# Side-chain replacements in a minibinder against a Peribacillus HPr domain

The target was an HPr domain-containing protein from Peribacillus.

Target sequence: MNQTISSKLTFDKKLSMQQIMDLFEISKNYEGSIYFVCKNRVVEPERLSKLVSFMLTLEDCSDLKIMIEGPEVQAIMQKINECCAGSYVSEDKMDFVVHSNHKIKL

Starting binder: NNMSKAKQRLFVKIAAKKMEPLHKLLKDPKAAKKMMIAFLEAKAPMLAKKLAGMSKKEIEKLAKKTVKEFEKDLKENVKEFDANQ

Co-folded model of the target and the binder:
């Protein structure tokens, strides 16, 4: 059953390359979809070049919205939060929705 | 295996040199250099099987392609953040 969750992390430090690689691996191994959103930018963290370049330019954006669609979205969000631990100062959980018959792809 | 690691190091060396002009596209070029080298060091093991079968010239071509793709992604991100329009 597909689920959707979104959360907003407020960062006060840049992510390390190890944190970026861990996010990439979480995304690559997840059967659903993960999206990182800042202002008008959306990136799929399973694309390493785009993720690294996105994170390099993130200095001027303190808020990162994370959207997850697929199975076990709460577990995946927890892994992402643990991966980013120490680099963000707050988390605003926004939505959790269970879908019966469609999934969101961007 | 030592031969595969040598080809990975060669790939990183060539790509890192080609990335040098990209550092100044960012607010902190010194930090950008560190992250870009770290990216290449992470990328090289992902290419290990491919690199193992390549000659030096093929590795140089792959490094150029990798940097060109990264440059495209970086410039798209820099333009959109700066423009914020």
């Amino acid at each position: 059953m597909n689920q959707t969750i979104s959360s907003k992390l407020t960062f006060d430090k840049k992510l390390s390359m190890q944190q970026i690689m861990d996010l990439f691996e979480i995304s690559k191994n997840y059967e659903g979809s993960i999206y990182f959103v800042c202002k008008n930018r959306v990136v799929e963290p399973e694309r390493l070049s785009k993720l690294v370049s996105f994170m390099l330019t993130l200095e001027d954006c303190s808020d990162l919205k994370i959207m997850i669609e697929g199975p076990e979205v709460q577990a995946i969000m927890q892994k992402i939060n643990e991966c980013c631990a120490g680099s963000y100062v707050s988390e605003d959980k926004m939505d959790f929705v269970v879908h019966s018959n469609h999934k969101i792809k961007l | 295996n030592n031969m595969s690691k040598a080809k990975q190091r060669l790939f990183v060396k060539i790509a890192a040199k080609k990335m040098e002009p990209l550092h100044k596209l960012l607010k902190d070029p010194k930090a950008a250099k560190k992250m870009m080298i770290a990216f290449l060091e992470a990328k090289a093991p992902m290419l290990a099987k491919k690199l193992a079968g390549m000659s030096k010239k093929e590795i140089e071509k792959l490094a150029k392609k990798t940097v060109k793709e990264f440059e495209k992604d970086l410039k798209e991100n820099v333009k959109e953040f700066d423009a914020n329009q």

All structures here were computed, so every effect on binding is a prediction rather than a measurement.

## Step 1: Leu74

Replacing the binder's leucine 74 with tyrosine was predicted to hurt binding. The leucine, in helix 3, had rested against target Ser53. The tyrosine met Thr57 instead, and binder Leu26 lost target Leu56, suggesting that the larger ring disturbed the fit along this target helix.

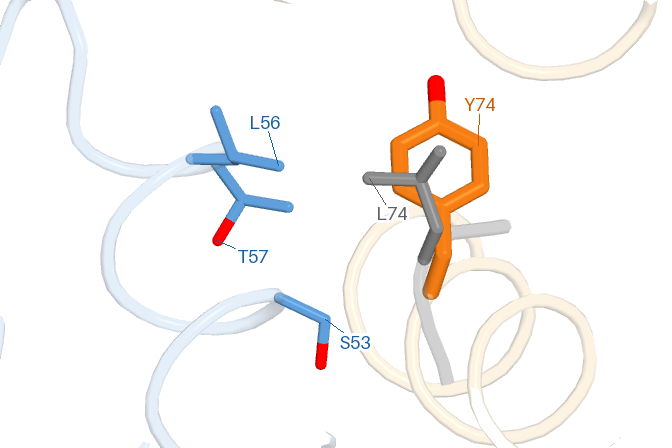
Leucine 74 to tyrosine near Ser53, Leu56 and Thr57, with the old side chain gray, the new one orange and target residues blue. Here and below, any dashes link polar atoms that lie close in one sampled model; only those that persist from model to model count as bonds in the text.

## Step 2: Ala38

Alanine 38 to proline, compared with the working design, gave looser predicted binding. Both residues touched target Met17, but binder Lys27 lost its salt bridge to target Asp60, and binder Met36 left target Leu56. Proline lacks a backbone amide hydrogen and may have distorted helix 2.

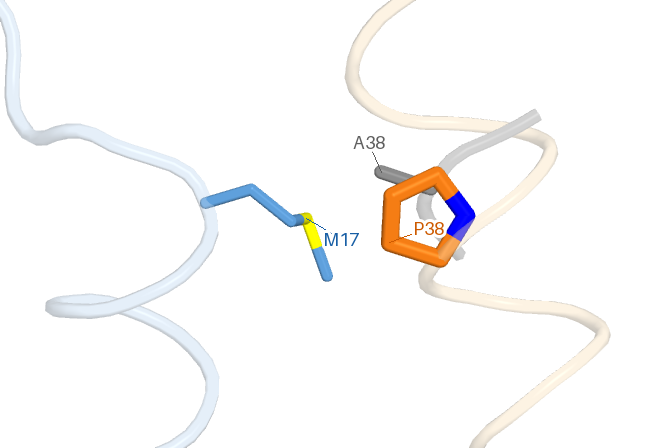
Alanine 38 to proline beside target Met17.

## Step 3: Asp73

The modeled interface for aspartate 73 to isoleucine was far worse. From helix 3, the aspartate had hydrogen-bonded to target Ser49 and lain against Lys50. The variant could not be placed reliably on the target, plausibly because a hydrocarbon side chain cannot satisfy this polar, positively charged patch.

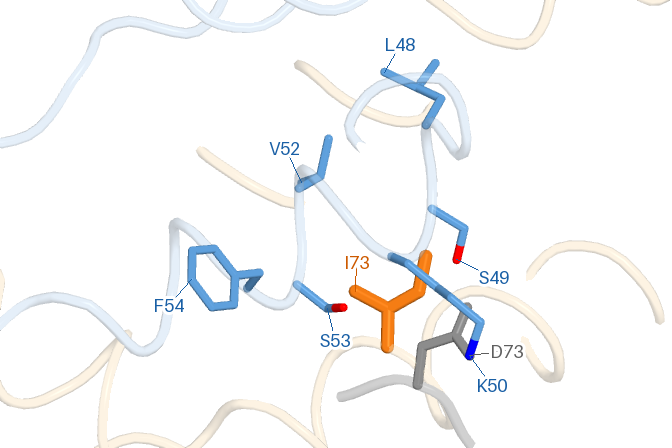
Aspartate 73 to isoleucine, overlaid on the earlier pose near target Ser49, Lys50 and Ser53.

## Step 4: Phe81

Replacing phenylalanine 81 with lysine was predicted to help binding. The ring, late in helix 3, had leaned on Arg41 in a target strand. Lysine kept that contact and added Thr57, while binder Asn77 settled against target Ser53. A flexible, polar side chain apparently suited this edge better. The Lys81 variant became the working design.

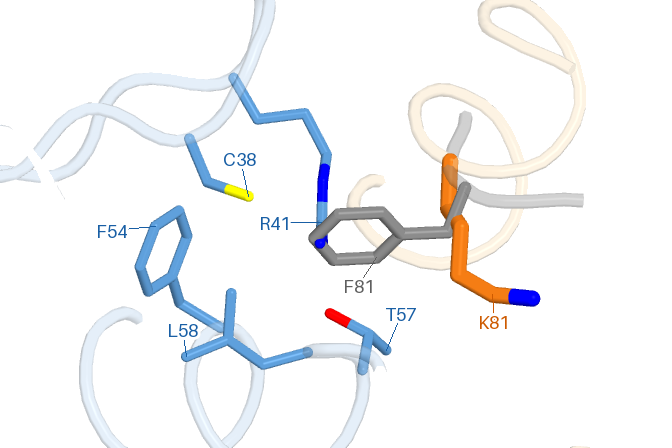
Phenylalanine 81 to lysine near target Arg41, Phe54 and Thr57.

## Step 5: Phe70

Phenylalanine 70 to leucine produced much looser predicted binding. The ring had extended from helix 3 onto target Val52 and Ser53, which leucine only grazed. Binder Leu74 gained target Leu56, but binder Met35, Phe39 and Asn77 lost target Met17, Ser49 and Ser53, respectively. The broad ring seemed to support the fit of both helices.

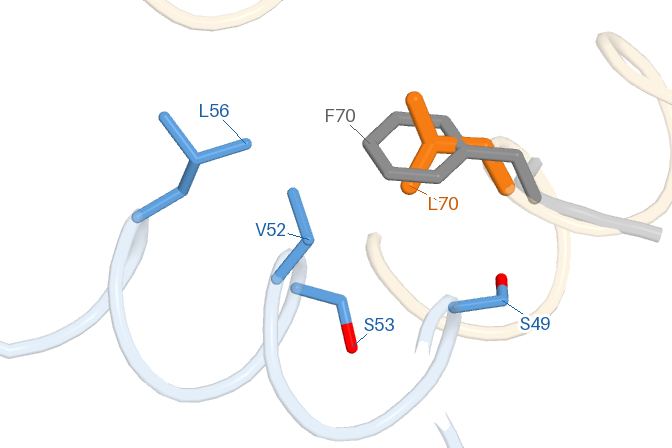
Phenylalanine 70 to leucine facing target Ser49, Val52, Ser53 and Leu56.

## Step 6: Ala52

The modeled interface for binder alanine 52 to lysine was about as good as the working design's. Neither residue made a lasting contact with the target from this part of helix 2, so the added charge probably had nothing to act on. Alanine was kept.

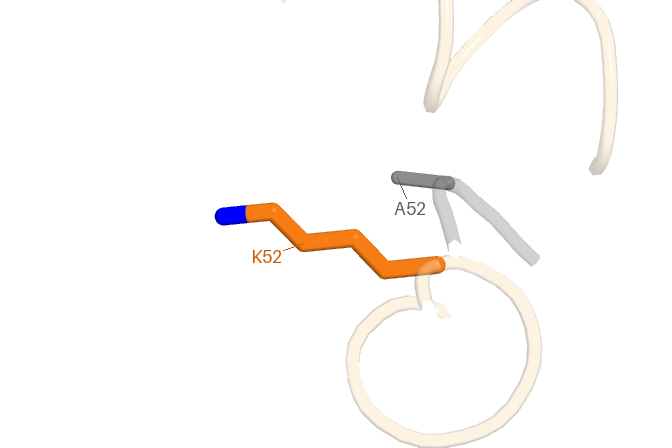
Alanine 52 to lysine, with no target residue close enough to be drawn.

## Step 7: Asn84

Replacing asparagine 84 with alanine left predicted binding essentially unchanged. At the tip of helix 3, asparagine had only brushed target Asn40 and Arg41, and alanine similarly brushed Lys39. There was apparently little to lose, and the replacement was not retained.

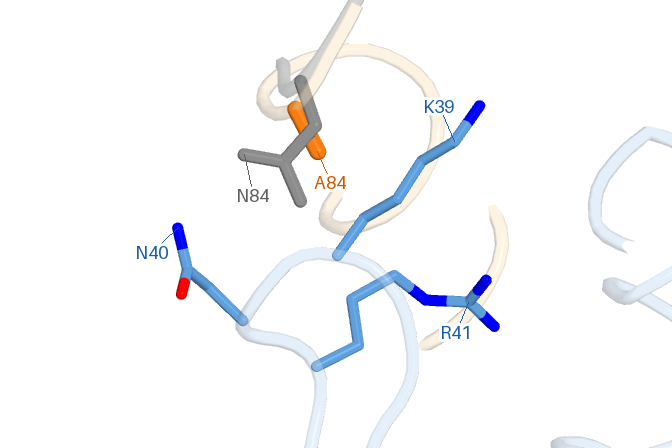
Asparagine 84 to alanine near target Lys39, Asn40 and Arg41.

## Step 8: Phe70

Phenylalanine 70 to aspartate gave far weaker predicted binding. The ring had covered target Val52 and Ser53, and without it modeling found no dependable arrangement of the complex. A short carboxylate would leave that surface uncovered and be costly to bury beside valine.

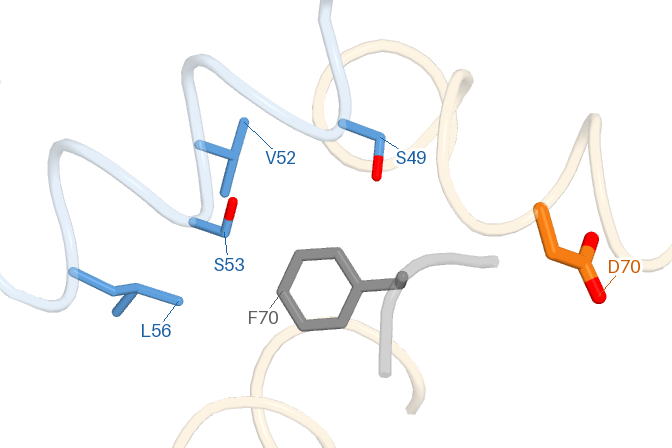
Phenylalanine 70 to aspartate, overlaid on the earlier pose near target Val52 and Ser53.

## Step 9: Phe39

The modeled interface for phenylalanine 39 to valine was much poorer. This helix 2 ring had spanned two target helices, touching Met17 on one and Leu48, Ser49 and Val52 on the other. The variant's placement was uncertain. Valine, though hydrophobic, was probably too short to fill the site.

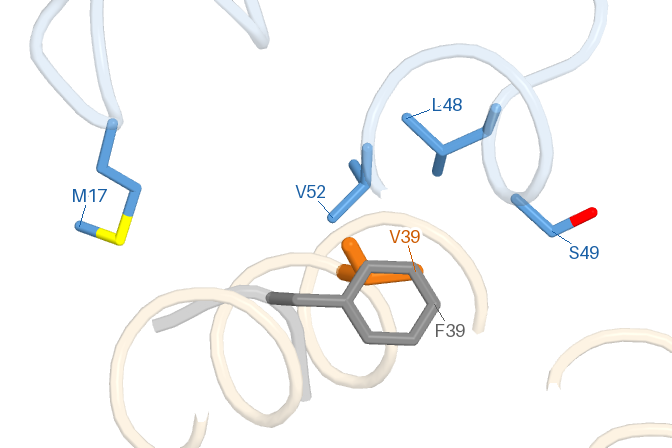
Phenylalanine 39 to valine with target Met17, Leu48, Ser49 and Val52.

## Step 10: Phe39 and Lys81

Replacing phenylalanine 39 with tyrosine and lysine 81 with arginine was predicted to help binding. Tyrosine preserved all the ring's contacts. Arginine kept target Thr57, gave up Arg41 and formed a salt bridge with Glu59.

That same target loop residue gained a contact with binder Leu26 and a backbone hydrogen bond with binder Lys27. Binder Asp73 switched its salt bridge from target Lys50 to Arg47, and binder Met46 left target Phe24. Closer engagement of the acidic loop may explain the gain, but neither replacement was tested alone. Both entered the working design.

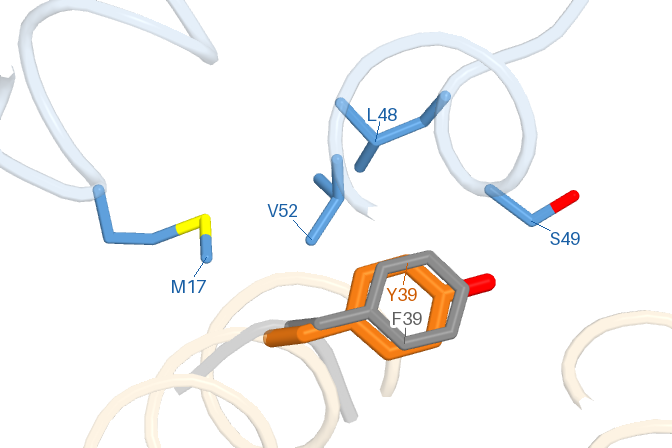
Phenylalanine 39 to tyrosine with target Met17, Leu48, Ser49 and Val52.

## Step 11: Phe70

Phenylalanine 70 to arginine produced much looser predicted binding. The ring had now been lying on target Ser49 and Val52, and the variant yielded no trustworthy binding geometry. Arginine had ample length, so the site seemed to require a broad, nonpolar face as well as reach.

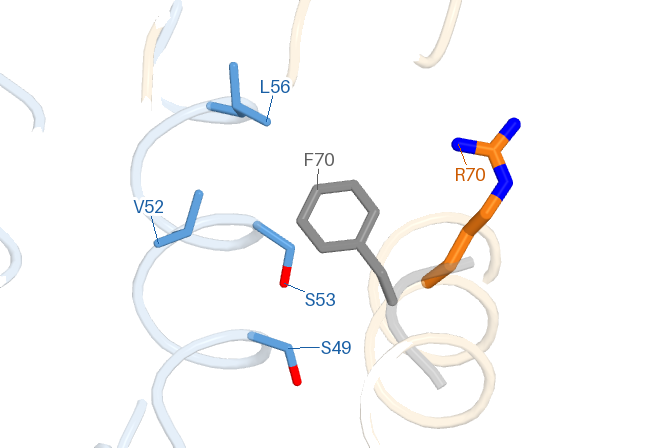
Phenylalanine 70 to arginine, overlaid on the earlier pose near target Ser49 and Val52.

## Step 12: Asn84

The modeled interface for asparagine 84 to threonine was comparable to the working design's. Threonine made a firmer contact with target Arg41, which asparagine had merely skimmed, but this peripheral contact seemed to count for little. Asparagine stayed.

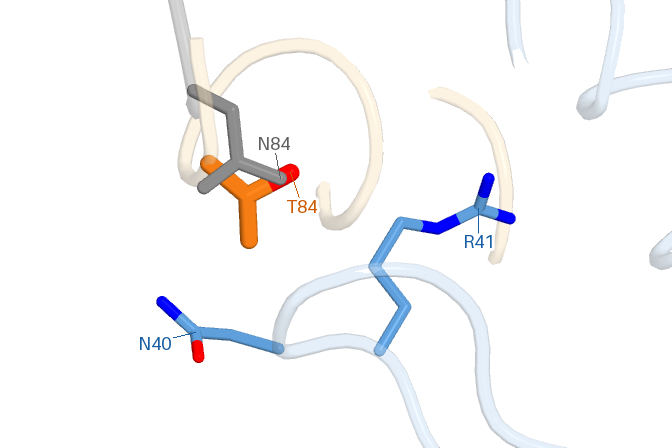
Asparagine 84 to threonine near target Asn40 and Arg41.

## Step 13: Tyr39 and Arg81

Replacing tyrosine 39 with asparagine and arginine 81 with lysine was predicted to hurt binding severely. Asparagine retained target Met17 and Val52 but lost Leu48 and Ser49. Lysine formed a salt bridge with target Asp60 instead of Glu59, and the binder's Leu26 and Lys27 lost their links to Glu59. Since lysine had served well in step 4, loss of the ring was the likelier cause, although this pair did not isolate it.

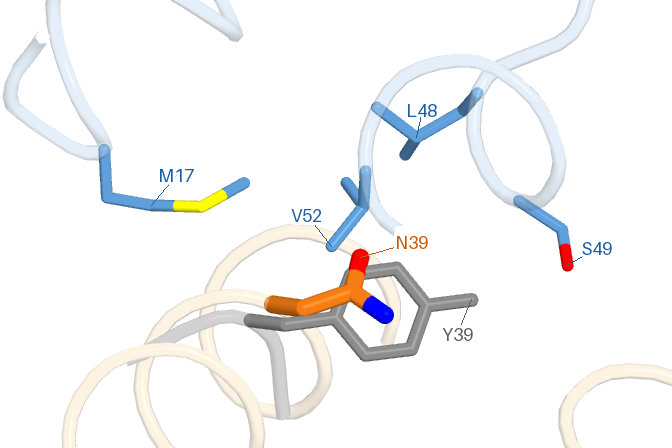
Tyrosine 39 to asparagine with target Met17, Leu48, Ser49 and Val52.

## Step 14: Ala38 and Asn77

Alanine 38 to methionine with asparagine 77 to glutamine gave roughly equivalent predicted binding. Methionine touched target Met17, as alanine had. Glutamine kept the hydrogen bond to target Arg41 and the contacts with Ser53, Phe54 and Thr57, but lost the hydrogen bond to Ser53. Binder Leu74 gained a backbone hydrogen bond with that serine, and gains and losses overall appeared to cancel. Neither replacement was kept.

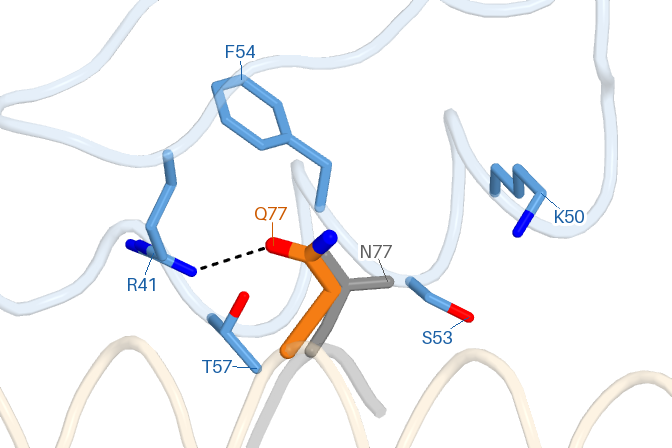
Asparagine 77 to glutamine near target Arg41, Ser53, Phe54 and Thr57.

## Step 15: Lys27 and Phe70

The modeled interface for lysine 27 to phenylalanine with phenylalanine 70 to leucine was worse. In the binder's loop, Phe27 still touched target Glu59 but lost the backbone hydrogen bond and the Asp60 salt bridge. Leu70 again only skimmed target Ser49, Val52 and Ser53. Either change could have contributed, and the contacts did not explain why the decline was milder than in step 5.

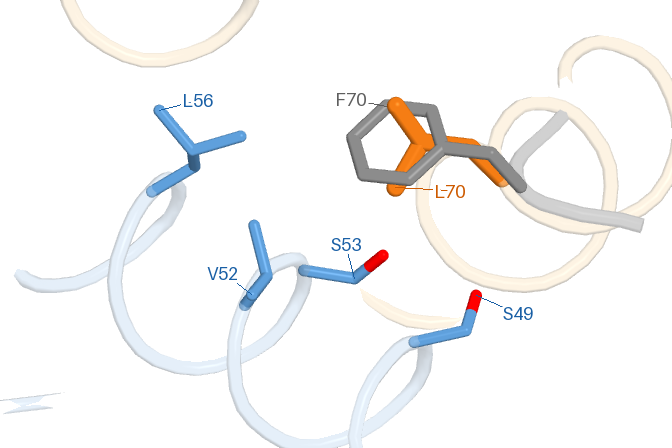
Phenylalanine 70 to leucine facing target Ser49, Val52, Ser53 and Leu56.

## Step 16: Ala42

Replacing alanine 42 with valine made no real difference to predicted binding. From helix 2, alanine had touched target Met17 and Met21, whereas valine touched only Met21. The flexible methionines may have accommodated the extra bulk without benefiting from it. Alanine was retained.

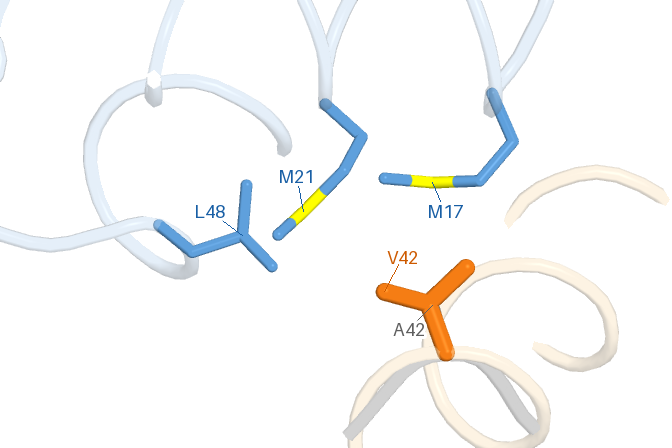
Alanine 42 to valine near target Met17, Met21 and Leu48.

## Step 17: Leu74

Leucine 74 to isoleucine produced about the same predicted binding. Isoleucine kept target Ser53 and added Leu56, while binder Met35 lost target Ile20 and binder Phe70 lost target Ser49. An aliphatic residue of the same size seemed to fit about equally well, and leucine stayed.

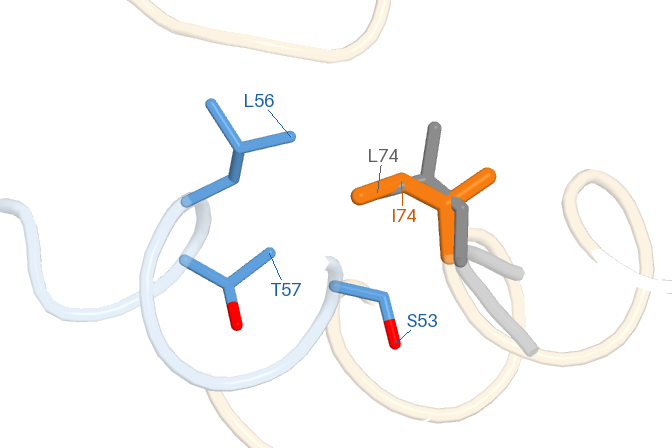
Leucine 74 to isoleucine near target Ser53, Leu56 and Thr57.

## Step 18: Ala42 and Val78

The modeled interface for alanine 42 to leucine with valine 78 to methionine was worse. Leucine touched the same target methionines as alanine, and Met78, like valine, hardly reached target Thr57. Some contacts appeared elsewhere, but binder Leu26 lost target Thr57 and Glu59. The added bulk may have shifted the binder, though neither replacement could be singled out.

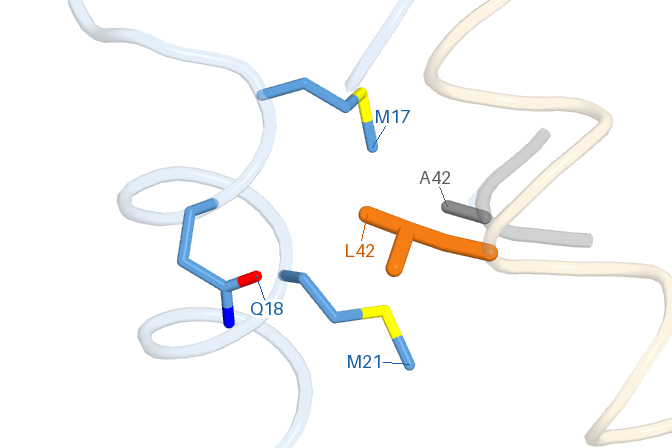
Alanine 42 to leucine near target Met17, Gln18 and Met21.

## What the predictions favored

The best design was the one from step 10, carrying Tyr39 and Arg81 in place of two starting phenylalanines. Its interface was modeled with confidence, and its predicted binding was far better than the starting binder's.

Final binder: NNMSKAKQRLFVKIAAKKMEPLHKLLKDPKAAKKMMIAYLEAKAPMLAKKLAGMSKKEIEKLAKKTVKEFEKDLKENVKERDANQ

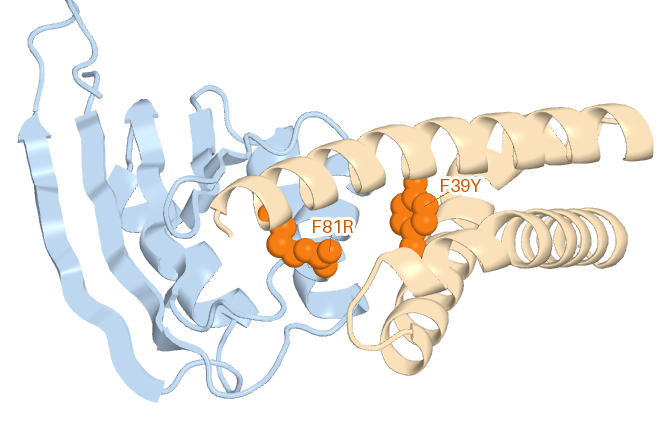
The final complex, with the target pale blue, the binder pale orange and side chains differing from the start as orange spheres.

The predictions favored two aromatic anchors on the binder: tyrosine or phenylalanine at 39, between target Met17, Leu48 and Val52, and phenylalanine at 70, over target Ser49 and Val52. Binder Leu26, Met35 and Met36, never varied, extended this hydrophobic surface across target Leu56. Leucine or isoleucine suited binder position 74, and alanine sufficed at 38 and 42.

Around that core, the models favored complementary polar groups. Binder Asp73 engaged target Arg47, Ser49 and Lys50, while an amide at 77 hydrogen-bonded to target Arg41. Binder Lys27 and a long, basic residue at 81 faced the target's acidic Glu59 and Asp60. The replacements tried at binder positions 52 and 84 mattered little.

The predictions argued against smaller or charged substitutes for the aromatic anchors, a hydrophobic residue in place of Asp73, proline at 38 and a bulky ring at 74.